# Side-chain swaps in a nanobody against a PadR-like regulator

The target was a PadR-like family transcriptional regulator from Vulcanisaeta.

Target sequence: MSQKALNRLMIKLTKENLWIYIVKLLMERPMYGYEIAKEIRERFNIDITNVGVYVVLYKMERDGLLETFISNGSKMYRLRPDTIELWLRARDFISSILKQVFNCGVDCGPGKT

Starting nanobody, numbered sequentially along the chain: QVQLVESGGRLVQTGGSLRLSCAASGDVSNILIMGWFRQAPGKEREFVAAIQVSTGYTYYADSVAGRFTISRDNAKNTVALQMNSLKPEDTAIYYCAALVTTSGNSLAVYWGQGTQVTVSS

Here is the predicted structure of the unmutated complex.
């Protein structure tokens, strides 16, 4: 049971806040939903179903973070104007937590699992 | 690494126009988004406009939509902000920003030094 808190943290920081990862991907280019799902699994090693990703995409569009358009007969996703600033504010917030809690103000490098 | 240099900020009268420019140098092939933020005295920095390099798609804050236009010159790796119908509330330091992909899927944000825009009544 000592693993429960860590597992909850990992889920909270990945699956339950997937929007952070989706916005990062869409900064590169617009993507189809299947591309987003593939990139989430391959780049970030987040174990989530395609359905799980589409649920998040729906919520993000409803909340005004994304917009959609049809390309080659399928729905593509791109960022809305407000989302870039929101993502940067989220980045600053997370960085402040890392500084305050883990004392890694400049370099919290990967490799701590 | 990306270096950003803004230019074009000056004093203008209300209702006037001004064009800002931002030149990017260094590892410019990895720039994903370029844009403009501004900060007025005593206020937080706020988003103004951005352009996505891969598509040319543009983004505007509601406060500037219809008055400002962002454009990009691919050949020179520059972005410009055409500001029309300027108001005193547009007075701020305008910062160019670039969101750049780095090795290992990392993303870096680079900022210019800022250029002052002052709109007088």
């Amino acid at each position: 049971m000592s693993q429960k808190a860590l597992n909850r943290l990992m889920i909270k920081l990945t699956k339950e806040n997937l929007w952070i990862y989706i916005v990062k991907l869409l900064m590169e280019r617009p993507m189809y939903g299947y591309e987003i799902a593939k990139e989430i699994r391959e780049r970030f090693n987040i174990d989530i179903t395609n359905v799980g990703v589409y649920v998040v995409l729906y919520k993000m569009e409803r909340d005004g973070l994304l917009e959609t358009f049809i390309s080659n007969g399928s729905k593509m996703y791109r960022l809305r104007p407000d989302t870039i600033e929101l993502w940067l504010r989220a980045r600053d917030f997370i960085s402040s937590i890392l500084k305050q809690v883990f004392n890694c103000g400049v370099d919290c490098g990967p490799g701590k699992t | 690494q990306v270096q950003l240099v803004e230019s074009g900020g000056r004093l203008v009268q209300t209702g006037g126009s001004l064009r800002l420019s931002c030149a990017a140098s260094g590892d410019v092939s990895n720039i994903l988004i370029m844009g403009w933020f501004r900060q007025a005295p005593g206020k937080e920095r706020e988003f103004v406009a951005a352009i996505q390099v891969s598509t040319g798609y543009t983004y505007y804050a509601d406060s500037v939509a219809g008055r400002f236009t962002i454009s990009r010159d691919n050949a020179k790796n520059t972005v410009a902000l055409q500001m029309n119908s300027l108001k005193p509330e547009d007075t701020a330091i305008y910062y160019c920003a670039a969101l750049v992909t780095t090795s290992g899927n990392s993303l870096a944000v680079y900022w210019g030094q800022g250029t002052q825009v002052t709109v007088s009544s």

All structures and outcomes here are computed predictions, and none was checked by experiment.

## Trial 1: Q52M and N105E

Predicted affinity fell with Q52M and N105E. In the parent, the best design so far, CDR2 residue Q52 hydrogen-bonded to the backbone of target L26, and the backbone of CDR3 residue N105 bonded to target K24. The variant could not be placed reliably. Methionine lacks glutamine's amide, so a lost hydrogen bond may have contributed.

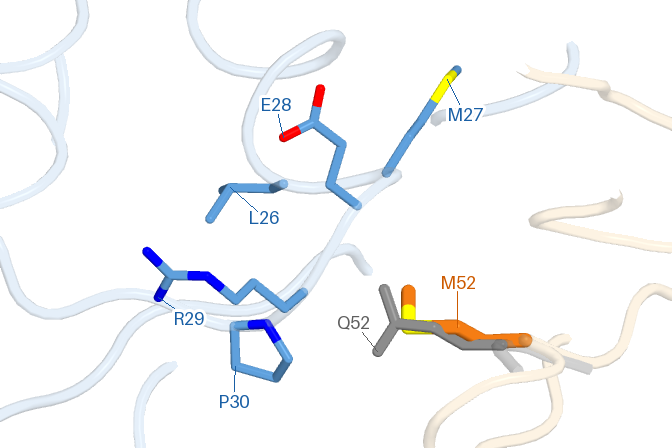
Q52M near target L26, M27 and E28, with the old side chain gray, the new one orange and target residues blue. These views use one predicted model apiece and draw its polar contacts as dashes; the discussion ignores those that don't recur across predictions.

## Trial 2: S54P and Y57N

Swapping in S54P and Y57N, both in CDR2, lowered predicted affinity. S54 had bonded to the backbone of target E28, while Y57 bonded to target E67 and lay against R78. No dependable binding geometry emerged. Proline cannot donate a hydrogen bond, and asparagine lacks tyrosine's reach, so either swap could have been costly.

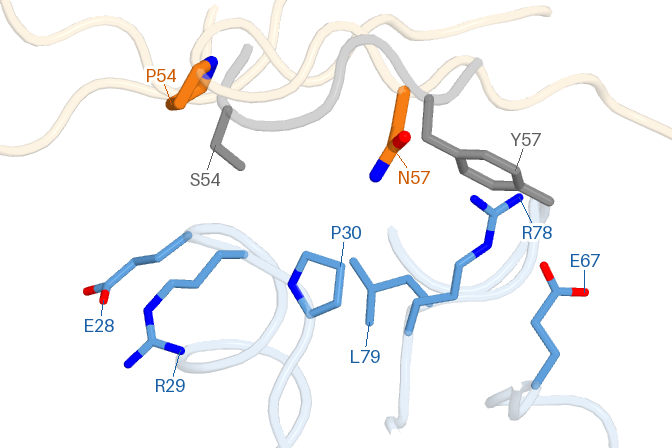
S54P and Y57N beside target E28, E67 and R78.

## Trial 3: L32Y and Y57F

With L32Y and Y57F, predicted affinity dropped. L32, in CDR1, had rested against target M27 and E28, where tyrosine may have been too bulky. Phenylalanine at 57 removed the hydroxyl suited to bonding with target E67. The modelled complex was too uncertain to tell these explanations apart.

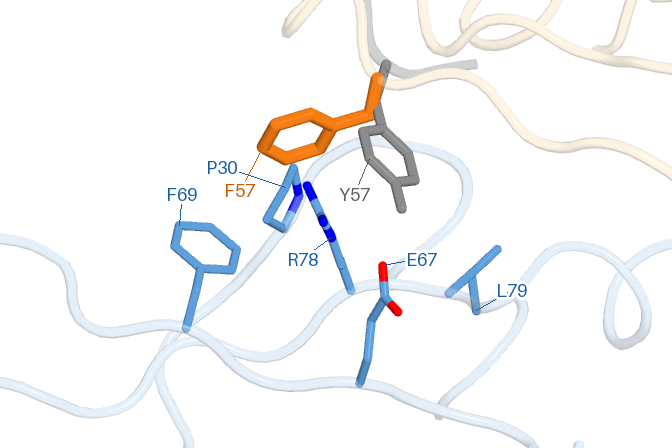
Y57F near target E67 and R78.

## Trial 4: L32N and S106G

Predicted affinity rose sharply with L32N and S106G, and this variant became the parent. N32 kept the contact with target E28 but not M27. In CDR3, S106 had made no consistent contact, whereas G106 grazed target K24, and binder V109 now met target L88 and R91. A polar amide may suit the acidic E28, and glycine may have let CDR3 settle closer, but neither swap was tested alone.

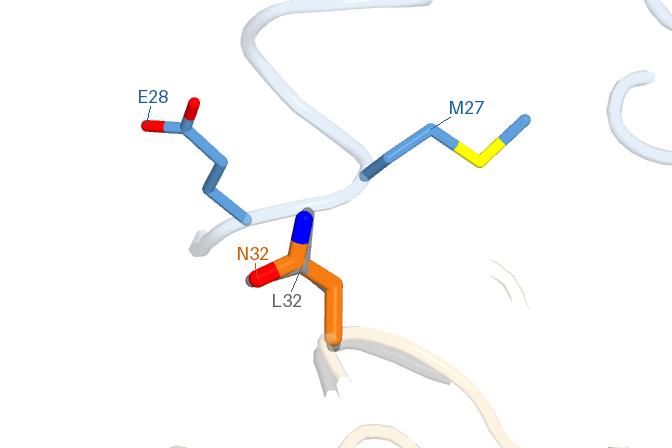
L32N beside target M27 and E28.

## Trial 5: Y59F and V109T

The pair Y59F and V109T brought a steep fall in predicted affinity. CDR2 residue Y59 had covered target L79, P81 and I84, and V109 had touched L88 and R91. The variant's placement was unreliable. Removing a hydroxyl at 59 could have mattered, as could adding one beside the nonpolar L88.

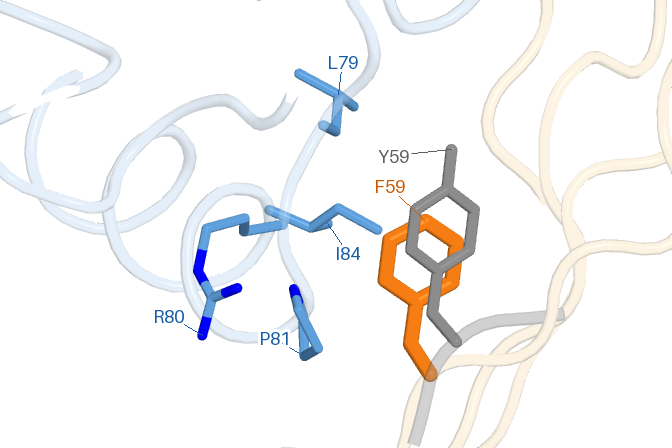
Y59F among target L79, P81 and I84.

## Trial 6: N32E and G106D

Predicted affinity fell heavily after N32E and G106D, and the model found no convincing complex. N32 had adjoined target E28, which a glutamate might repel. Aspartate at 106 could in principle attract target K24, but it also gave up glycine's backbone freedom.

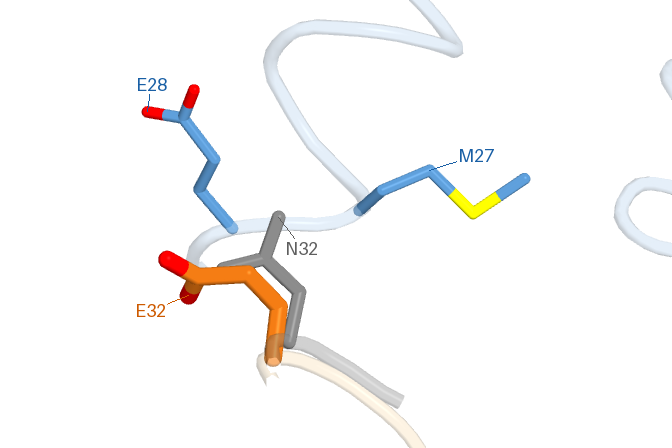
N32E laid onto the parent's pose, next to target M27 and E28.

## Trial 7: L99Y and N105S

L99Y with N105S cut predicted affinity sharply. L99, in CDR3, had leaned on target M27, and tyrosine may have brought an unsatisfied hydroxyl into nonpolar surroundings. Serine could in principle keep the backbone bond from 105 to target K24, but no trustworthy structure was available to show this.

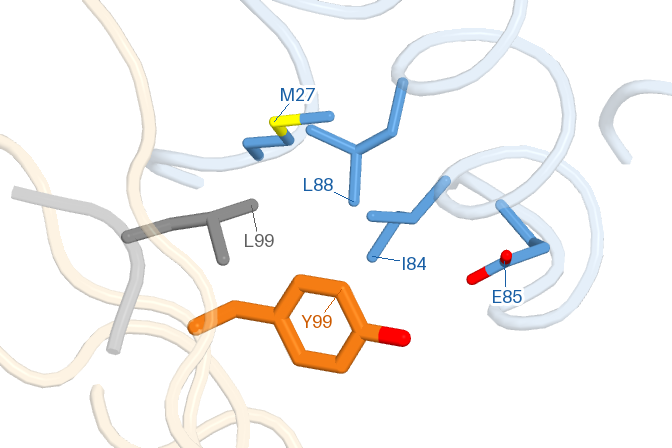
L99Y near target M27, I84 and L88.

## Trial 8: N32H and Q52L

A large fall in predicted affinity followed N32H and Q52L, leaving the binding mode unresolved. In this parent, Q52 bonded to the backbone of both target L26 and M27, which a leucine side chain cannot do. Histidine also put a larger ring where N32 had met target E28.

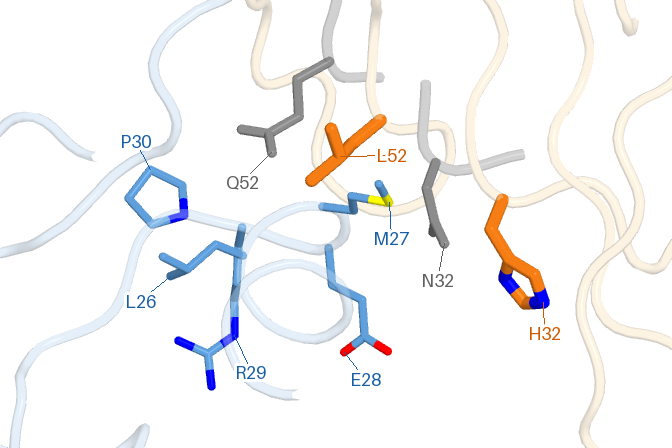
N32H and Q52L around target L26, M27 and E28.

## Trial 9: G106P and L107I

Predicted affinity dropped steeply with the CDR3 swaps G106P and L107I. G106 had brushed target K24, and L107 had nestled against K24, M27 and W87. The variant had no well-defined position. Proline and the β-branched isoleucine both restrict the backbone and may have distorted the loop.

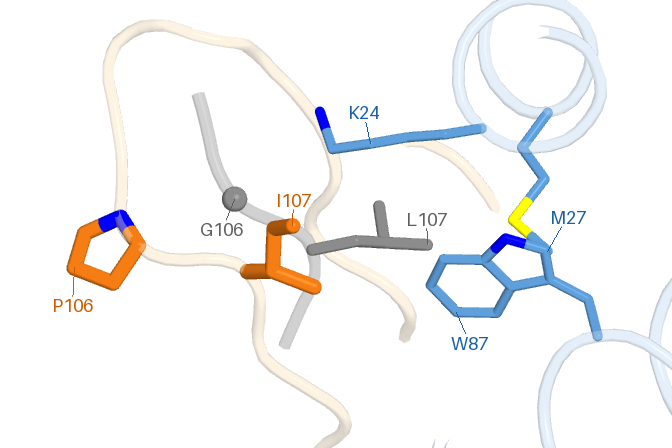
G106P and L107I near target K24, M27 and W87.

## Trial 10: Y57W and L99F

Predicted affinity held about level with Y57W and L99F, so the parent stayed. W57 lost tyrosine's hydrogen bonds to target E67 and R78 but lay against P30, F69 and R78. F99 reached beyond target M27 to I84 and L88. Binder framework residue W111 gained contact with L88, while Y59 lost I84. The added packing may have offset the losses.

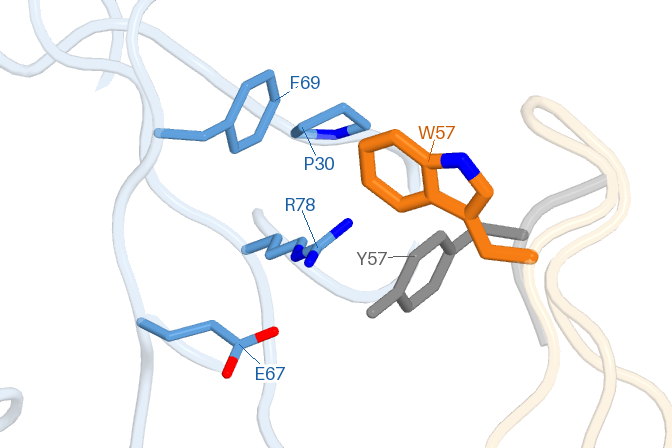
Y57W among target P30, E67, F69 and R78.

## Trial 11: G106R and V109Y

Introducing G106R and V109Y greatly reduced predicted affinity, and no credible arrangement was found. Arginine placed a positive charge where glycine had skimmed target K24, itself positive. Tyrosine may also have overfilled valine's place against target L88 and R91.

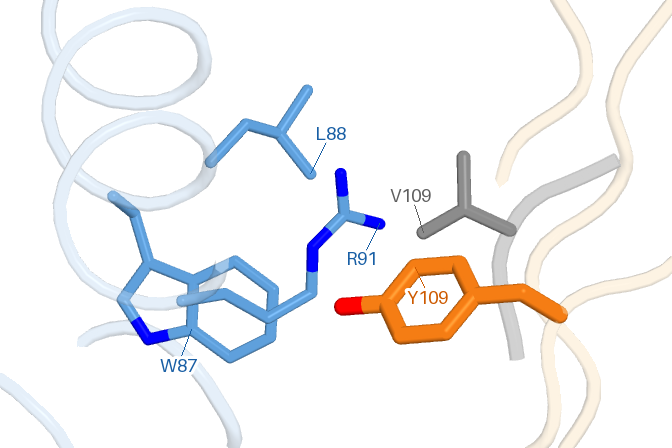
V109Y beside target W87, L88 and R91.

## Trial 12: L107Q and V109T

Predicted affinity fell far below the parent's with L107Q and V109T. Both swaps made nonpolar side chains polar, one facing target M27 and W87, the other L88. Weaker hydrophobic packing was a plausible cause, though the complex was too uncertain to confirm it.

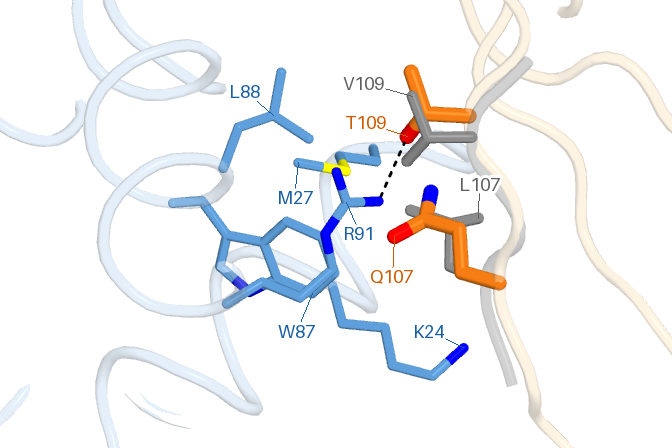
L107Q and V109T near target K24, M27, W87, L88 and R91.

## Trial 13: S29F and L99F

S29F and L99F raised predicted affinity and were carried forward. Binder position 29, in CDR1, made no lasting contact before or after. Where leucine had touched only target M27, F99 also reached I84, W87 and L88. Binder framework residues F47 and W111 gained contacts with I84 and L88, respectively. Fuller coverage of this hydrophobic patch was a likely explanation, although S29F may have helped indirectly.

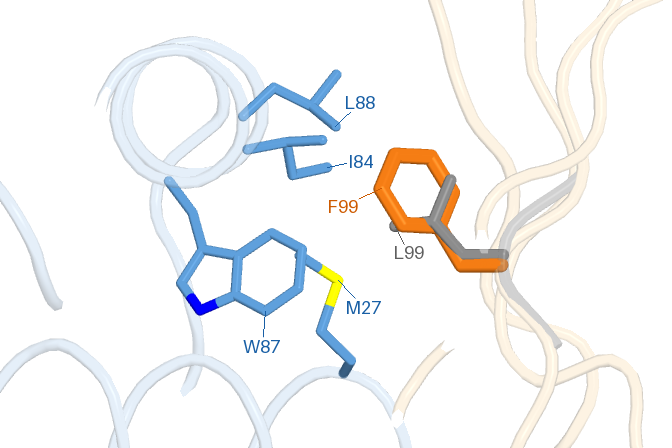
L99F against target M27, I84, W87 and L88.

## Trial 14: N32R and G106E

With N32R and G106E, predicted affinity fell markedly. R32 retained target E28 but lost M27, which N32 touched in this parent, and E106 only grazed target K24. Binder N105 met target R43 but lost hydrogen bonding to K24, while F47 lost I84 and F99 lost W87. Despite the apparently complementary charges, no salt bridge appeared at either swap, and the longer side chains may have disturbed the fit.

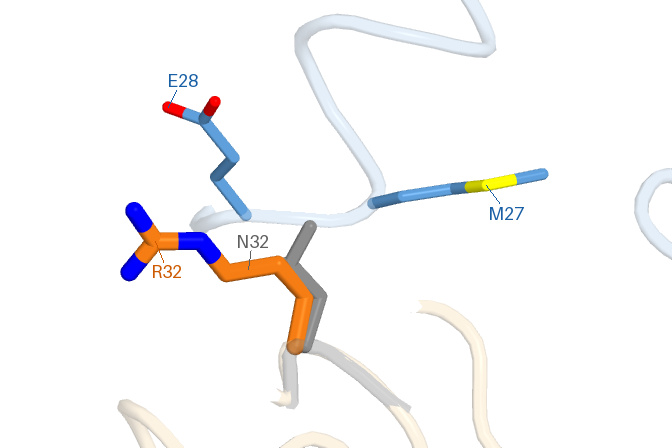
N32R next to target M27 and E28.

## Trial 15: S54W and Y59I

Predicted affinity plunged with S54W and Y59I. W54 lost serine's bond to the backbone of target E28 and only skimmed that residue. I59 kept target P81 but gave up L79 and I84. Farther away, binder F99 lost W87, and V109 and W111 both lost L88, suggesting that changes in CDR2 had shifted the wider interface.

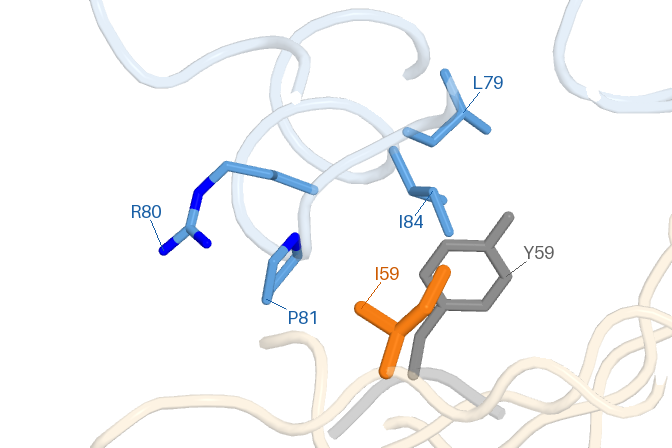
Y59I near target L79, P81 and I84.

## Trial 16: T58P and N105G

Predicted affinity rose with T58P and N105G, and both were kept. Position 58, in CDR2, had no persistent target contact with either residue. G105 preserved the backbone bond to target K24 but shed asparagine's other hydrogen bonds to K24 and R43. The contacts did not explain the gain, which may have reflected more favorable loop conformations.

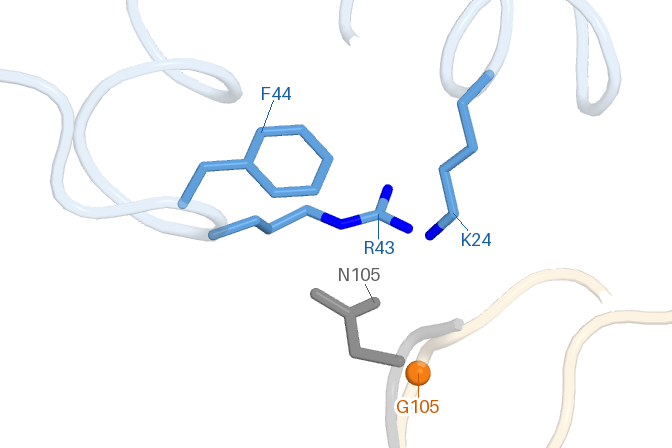
N105G near target K24, R43 and F44.

## The resulting design

The best design carried S29F, L32N, T58P, L99F, N105G and S106G. Its predicted affinity was far above that of the starting nanobody, and its interface was modelled with confidence.

Final sequence: QVQLVESGGRLVQTGGSLRLSCAASGDVFNINIMGWFRQAPGKEREFVAAIQVSTGYPYYADSVAGRFTISRDNAKNTVALQMNSLKPEDTAIYYCAAFVTTSGGGLAVYWGQGTQVTVSS

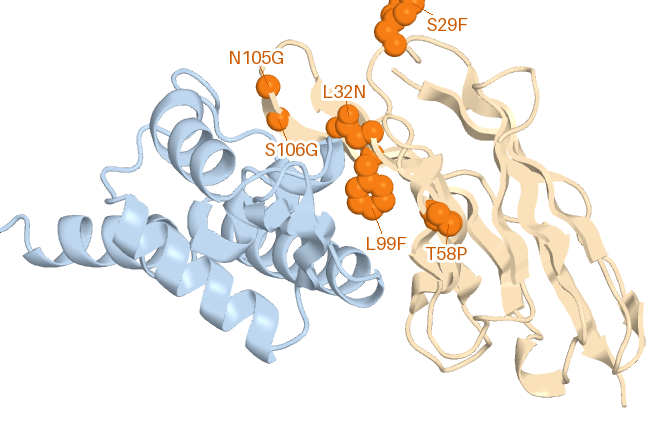
The final complex, with the target pale blue, the binder pale orange and side chains that differ from the start as orange spheres.

## What this target wants from a binder

The predictions favored nonpolar coverage of the helical patch formed by target M27, I84, W87 and L88. Binder F99 spanned it, flanked by L107 and V109 and supported by I33 and framework residues F37, F47 and W111. Y59 extended the coverage to target L79 and P81.

Polar contacts surrounded this patch. Binder Q52 and S54 bonded to the backbone of target L26 to E28, and Y57 to E67, although tryptophan at 57 was tolerated alongside L99F. The backbones of binder G105 and F47 bonded to target K24 and E85, respectively, and framework R45 formed a salt bridge with target D92. Small residues were favored at the edges: asparagine at binder position 32 and glycine at 105 and 106.

The predictions argued against bulky or charged residues at binder position 32, charge or proline at 106, polar groups at 99, 107 and 109, loss of hydrogen bonding at 52 and 54, and replacement of Y59. Because every trial paired two swaps, these preferences for individual positions remain inferences.